Target, the cell division protein ZapA from Escherichia coli: MNSENNKELLRELRLIARAHEEAAKVIAAAGRPELVIASAISLRITMEAIRVIQDQESEIATLKKQLNEKSAGQRSQQ

Starting design, a minibinder of 77 residues: SLDEIRAFIKSQRIIFPIRPVLMTGPDDPEAIERVIEEIRSASPDTKKGMLPFLEAVRDSGSELSEVAKKFIEAIES

Computed backbone of the complex, before any changes:
């Protein structure tokens, strides 16, 4: 698992989410509600991608903690 | 998958310049053709990432639906 790649992906995804939020304001002012809806759909997918990466990072942290607890427990029993 | 997320990010780089073309509407055929050419040159995974945005515009029932259909046809061709 490459934590540096996940941090870069999250940075890019957060910029994309911000861009869709800002574009939706400009598009709404221009009277194109169909593009506002399309931007909202893209934003939802972007936020879902962020959750996937965040959940993966949380699972990795949990597994690392469990491995450390196993190593510490084995050492204590010896 | 992370590969799907990377392809999605690339698709958004194409979508961002498409929005000004769509906001102009169907009256700029040269801009529409330039977008179609950029879509056709994109990778299959990048094209797939554009579909949710374009399908929403197609399904809107607005004057932009026909433009979105052309962009979707470029993905599927």

The site is a largely helical surface with hydrophobic residues such as Leu13, Ile16, Leu35 and Ile45 alongside polar Glu12, His20, Arg32 and Glu34. The binder meets it with helices 1 and 3, a loop and the start of helix 4. All structures and binding effects described here are computational predictions, not measurements. Each candidate carries substitutions in the binder and is compared with the reference, the best design so far, which is initially the starting design.

## Candidate 1

With Phe16→Tyr, Met23→Phe, Gly25→Tyr and Ala56→Thr, predicted affinity falls steeply. In the reference, Phe16 lies against target Ile16, Ala19 and His20, Met23 against target Ile27 and Leu35, and Ala56 against target Ala38, while loop residue Gly25 grazes target Arg32. Every substitution adds bulk, so crowding is plausible, but the candidate cannot be placed reliably and its contacts are unknown.

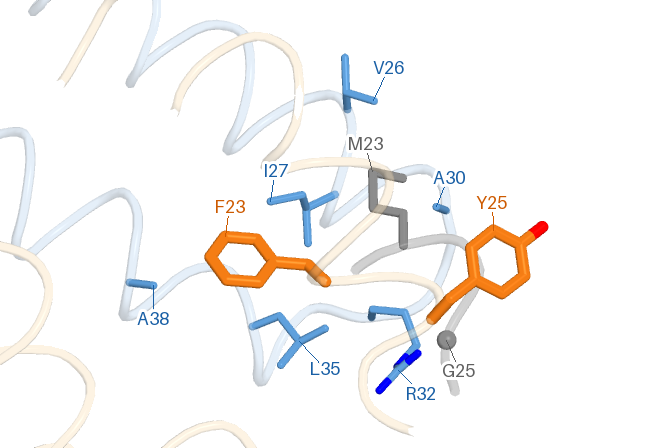
Met23→Phe and Gly25→Tyr, with old side chains in gray, new ones in orange and target residues, including Ile27, Arg32 and Leu35, in blue. Each close-up shows one of several predicted models, with close polar atoms joined by dashes; only those that persist from model to model count as bonds in the text.

## Candidate 2

Ile5→Trp, Arg6→Ile, Met23→Trp and Pro52→Met give a design predicted to bind far worse. Binder Ile5 originally sits among target Leu13, Ala49 and Ile53, Pro52 rests on target Ile45, and Arg6 is peripheral. Tryptophans near both ends of helix 1 may be too large, although no dependable complex emerges to show this.

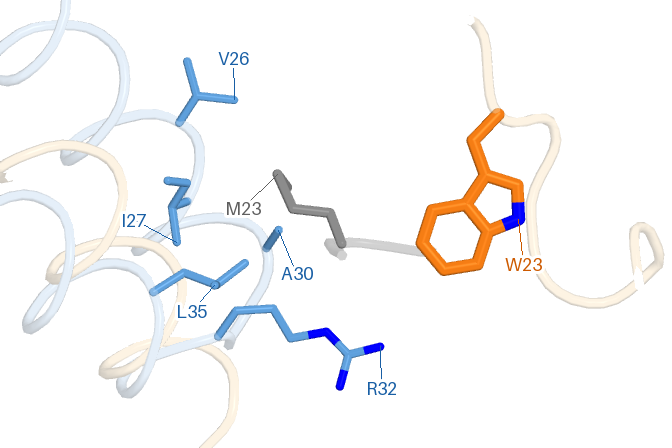
Met23→Trp laid onto the reference pose, near target Ile27, Arg32 and Leu35.

## Candidate 3

The pair Phe8→Met and Gln12→Glu is strongly disfavored by the calculation. In the reference, Phe8 contacts target Leu13, Ile45 and Thr46, and Gln12 hydrogen-bonds to target His20. The new binding geometry is uncertain; either losing the aromatic ring or placing a charge beside target Ile16 could be costly.

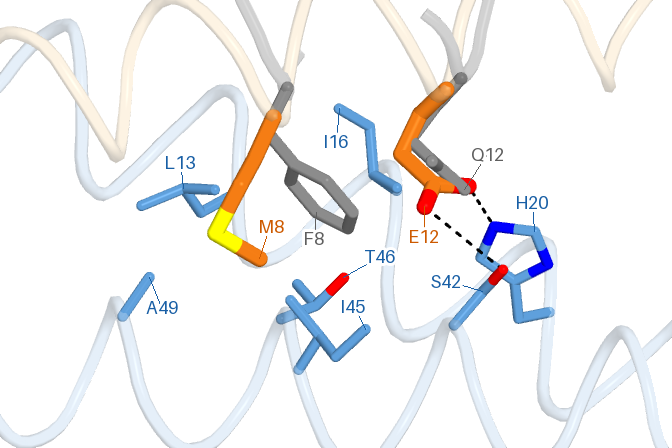
Phe8→Met and Gln12→Glu with target Leu13, Ile16, His20 and Ile45.

## Candidate 4

After Ile9→Ala, Arg19→Lys, Gly25→Ile and Leu64→Gln, computed binding goes down sharply. Binder Ile9 originally covers target Glu12, Leu13 and Ile16, Arg19 meets target Ala23, and Leu64 lies against target Arg32, Glu34 and Leu35. Alanine and glutamine may weaken separate hydrophobic patches, but without a credible model of the complex the cause stays open.

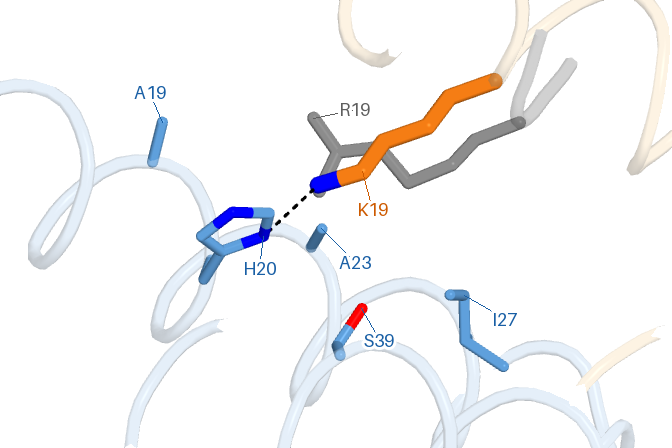
Arg19→Lys with target His20, Ala23 and Ile27.

## Candidate 5

This candidate combines Ile5→Met with Leu22→Tyr and is predicted to bind much worse. Both helix 1 positions make nonpolar contacts in the reference, Ile5 around target Leu13 and Leu22 with target Leu35. The longer replacements may fit poorly there, though their placement is unresolved.

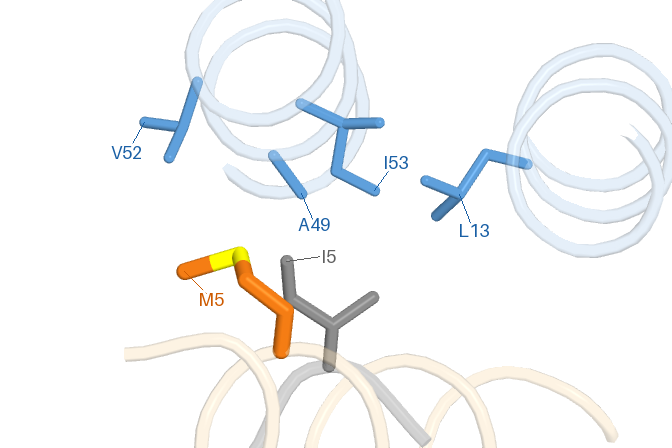
Ile5→Met with target Leu13, Ala49 and Ile53.

## Candidate 6

Leu2→Val and Pro52→Trp bring a large fall in predicted affinity. In the reference, Leu2 only skims the target, whereas Pro52 in helix 3 sits against target Ile45. An indole in place of the compact proline ring seems the likelier cause, but there is no trustworthy structure to check.

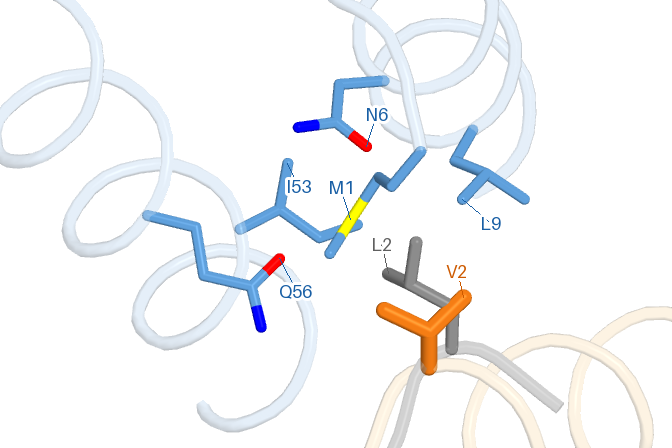
Leu2→Val with target Asn6, Leu9, Ile53 and Gln56.

## Candidate 7

With Leu2→Arg, Phe8→Trp, Arg13→Lys and Glu63→Asp, computed binding goes up. Formerly marginal positions in helix 1 now engage: Arg2 hydrogen-bonds to target Asn6 and lies along target Leu9, and Lys13 forms a salt bridge with target Glu12. Binder Trp8 keeps target Ile45, exchanges target Leu13 for Ser42, and makes a hydrogen bond to target Thr46. In the loop, Asp63 preserves the salt bridge to target Arg32 but sits near the like charge of target Glu34.

Elsewhere, binder Ile5 gains target Leu9 and Phe53 gains target Leu35. Binder Leu22 loses target Leu35, and Met23 loses target Ile27 and a backbone hydrogen bond to target Arg32. The new polar contacts may outweigh these losses, but no substitution can be credited alone. This candidate becomes the reference.

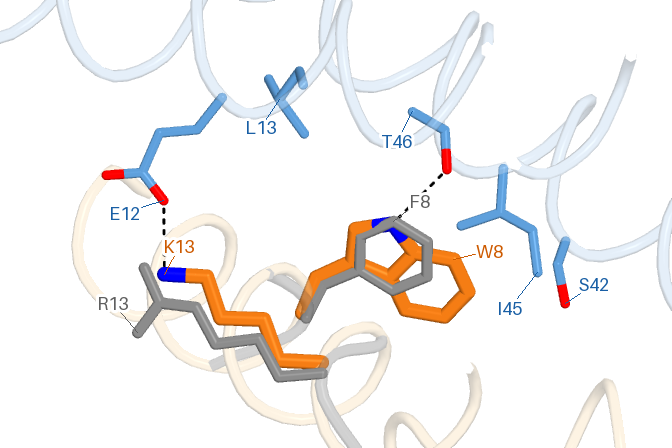
Phe8→Trp and Arg13→Lys with target Glu12, Ser42, Ile45 and Thr46.

## Candidate 8

Ile9→Phe together with Leu64→Lys is heavily disfavored by the calculation. Both replace branched aliphatic residues, one facing target Leu13 and Ile16, the other target Arg32, Glu34 and Leu35. The ring may be too bulky, or target Arg32 may repel the lysine; the modelled complex is too uncertain to tell.

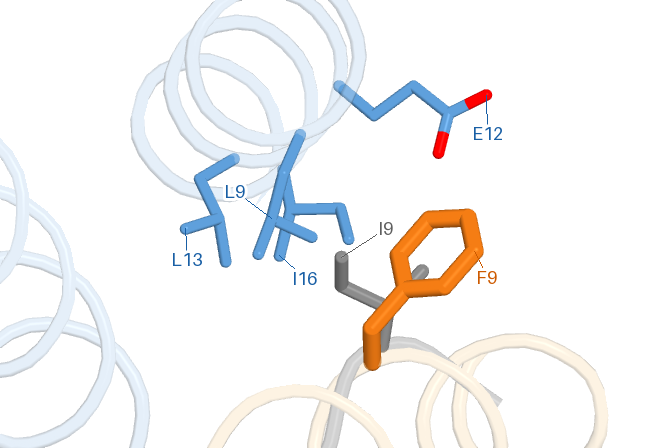
Ile9→Phe with target Glu12, Leu13 and Ile16.

## Candidate 9

The design carrying Ile5→Thr and Leu64→Ile is predicted to bind better. The smaller, still β-branched Thr5 keeps target Leu9 and Leu13 but gives up target Ala49 and Ile53. Binder Ile64 retains target Glu34 and Leu35 and releases target Arg32. Meanwhile, binder Leu22 regains target Leu35, and Met23 recovers the backbone hydrogen bond to target Arg32. Since both substituted positions lose contacts, the benefit may lie in how the whole binder settles. Both substitutions pass into the reference.

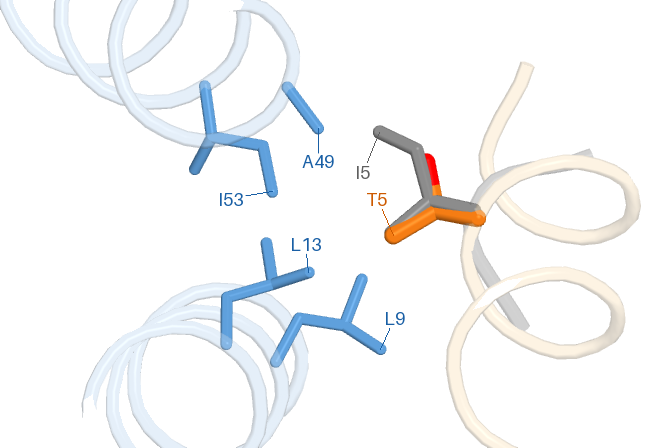
Ile5→Thr with target Leu9, Leu13, Ala49 and Ile53.

## Candidate 10

On introducing Arg19→Ile and Ile72→Val, predicted affinity rises. Binder Arg19 only brushes the target in the reference, whereas Ile19 rests against target Ile27. A compact nonpolar side chain plausibly suits that neighbor better than a flexible, charged one. Position 72 in helix 4 has no persistent target contact before or after, though an indirect effect is possible. Binder Met23 again loses its backbone hydrogen bond. This design is the new reference.

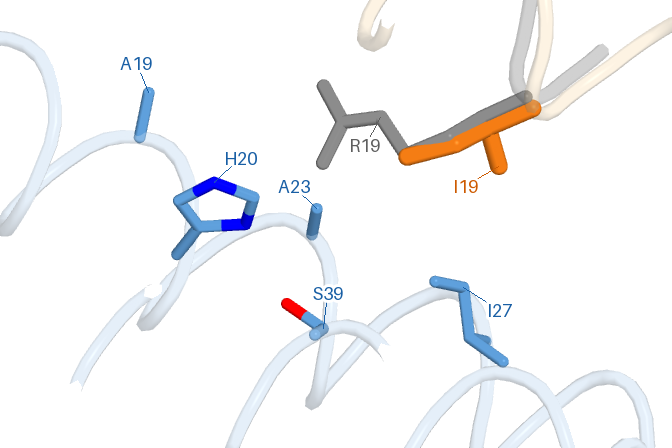
Arg19→Ile with target Ala19, Ala23 and Ile27.

## Candidate 11

Trp8→Phe, Met50→Leu, Glu73→Asp and Ile75→Val leave computed binding about the same. Binder Phe8 lacks the hydrogen bond to target Thr46 but still touches that residue and target Ile45, and it recovers target Leu13. The other positions make no lasting target contact. Either aromatic residue appears adequate, and the reference keeps Trp8.

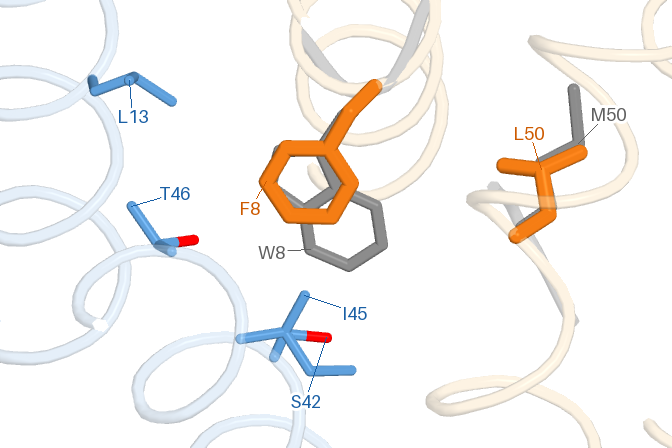
Trp8→Phe and Met50→Leu with target Leu13, Ser42, Ile45 and Thr46.

## Candidate 12

With Phe16→Tyr and Ala56→Ser, predicted affinity is essentially unchanged. Binder Tyr16 keeps target Ala19 but loses target Ile16 and His20, while Ser56 meets target Ala38 as alanine does. The added hydroxyls seem tolerated, suggesting that Tyr16 alone does not explain candidate 1. Neither substitution is retained.

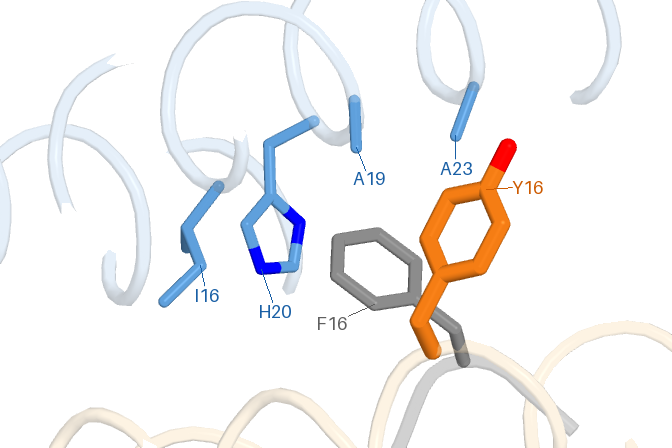
Phe16→Tyr with target Ile16, Ala19 and His20.

## Candidate 13

Combining Phe16→Tyr, Phe53→Gln, Ala56→Leu and Ser62→Lys sends computed binding far down. In the reference, Phe53 spans target Leu35, Ala38 and Ser39, and Ser62 hydrogen-bonds to target Glu34. The candidate finds no well-defined position. Because Tyr16 is tolerated in candidate 12, suspicion falls on the lost ring at 53, the bulk at 56 or the altered loop.

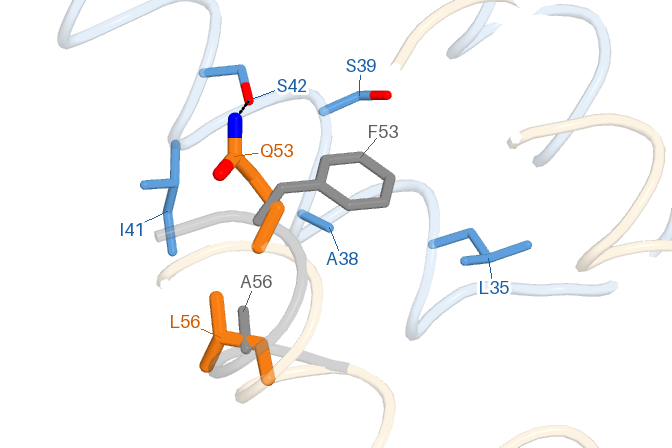
Phe53→Gln and Ala56→Leu with target Leu35, Ala38 and Ser39.

## Candidate 14

Gln12→Leu and Lys13→Glu yield a candidate predicted to bind far worse. Leucine cannot reproduce the glutamine's hydrogen bond to target His20, and glutamate puts a like charge where lysine pairs with target Glu12. Either could be responsible, an inference from the reference alone because the new contacts are undetermined.

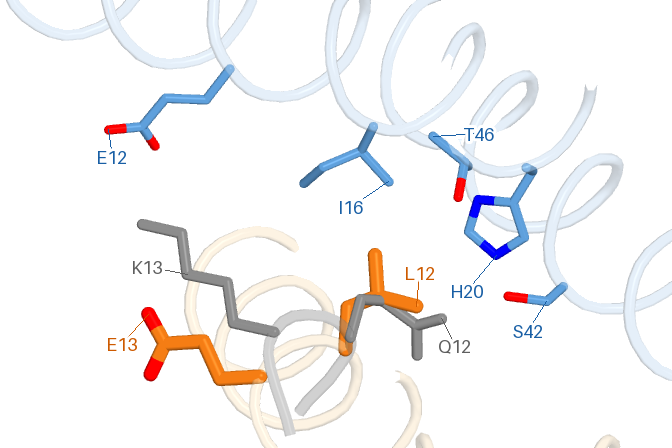
Gln12→Leu and Lys13→Glu with target Glu12, Ile16 and His20.

## Candidate 15

The set Ile9→Met, Ile19→Met, Phe53→Ile and Ile64→Pro is disfavored by a wide margin in the calculation. The replaced residues together cover target Leu13, Ile16, Ile27 and Leu35. Reshaping so much hydrophobic surface may spoil the fit, and proline may distort the start of helix 4, but no reliable arrangement is obtained.

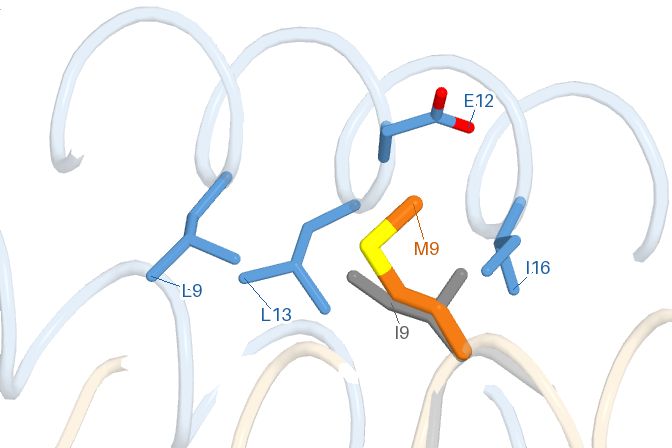
Ile9→Met laid onto the reference pose, near target Glu12, Leu13 and Ile16.

## Candidate 16

After Ala56→Ser and Ile64→Thr, computed binding holds roughly level. Binder Ser56 stays against target Ala38. Binder Thr64 trades nonpolar contact with target Leu35 for a hydrogen bond to target Glu34, and the backbone hydrogen bond between Met23 and target Arg32 returns. These changes may offset one another, and the reference stands.

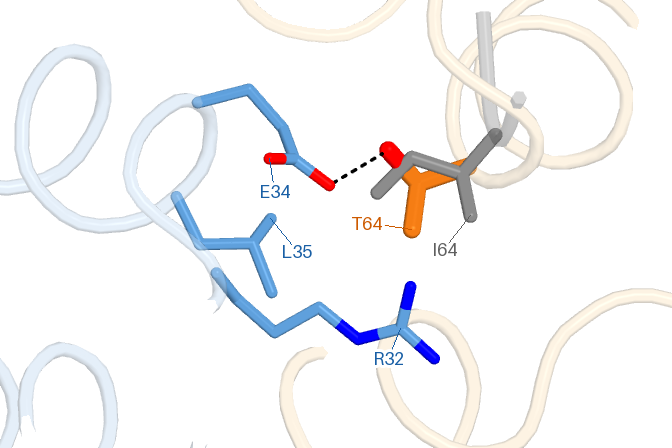
Ile64→Thr with target Arg32, Glu34 and Leu35.

## Final design and target preferences

The best design is candidate 10, which is predicted to bind far better than the starting design and has a confidently modelled interface. It carries Leu2→Arg, Ile5→Thr, Phe8→Trp, Arg13→Lys, Arg19→Ile, Glu63→Asp, Leu64→Ile and Ile72→Val.

Final sequence: SRDETRAWIKSQKIIFPIIPVLMTGPDDPEAIERVIEEIRSASPDTKKGMLPFLEAVRDSGSDISEVAKKFVEAIES

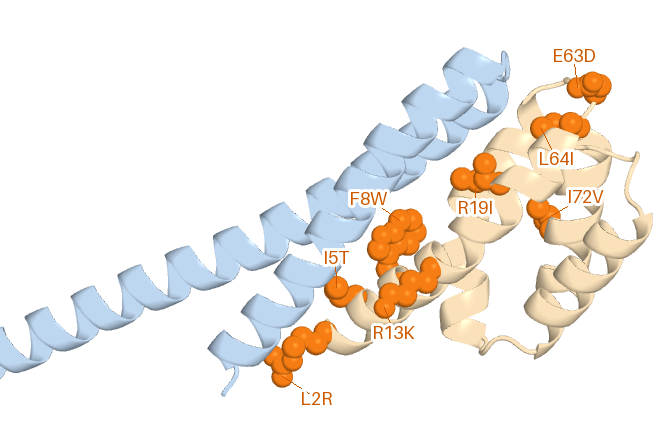
The final complex, with the target in pale blue, the binder in pale orange and side chains that differ from the start as orange spheres.

The predictions favor a hydrophobic face on binder helix 1: Trp or Phe at 8 against target Ile45, Ile9 against target Leu13 and Ile16, an aromatic ring at 16 over target Ala19, and Ile19 against target Ile27. A compact threonine suffices at 5. Binder Leu22, Met23, Phe53, Val57 and Ile64 gather around target Leu35, with threonine also tolerated at 64, and a small Ala or Ser at 56 faces target Ala38.

The favored designs also match the site's polar groups. Binder Gln12 pairs with target His20, Lys13 with target Glu12, Ser62 with target Glu34 and an acid at 63 with target Arg32. Binder Arg2 hydrogen-bonds to a target asparagine, Asn2 in the final model.

The calculation disfavors candidates with larger side chains at binder positions 5, 22, 23 or 52, anything bigger than serine at 56, no ring at 8 or 53, a replacement for Ile9 or Gln12, an acid at 13, or Gln, Lys or Pro at 64. Each of these changes appears only alongside others, so they are cautions rather than isolated effects.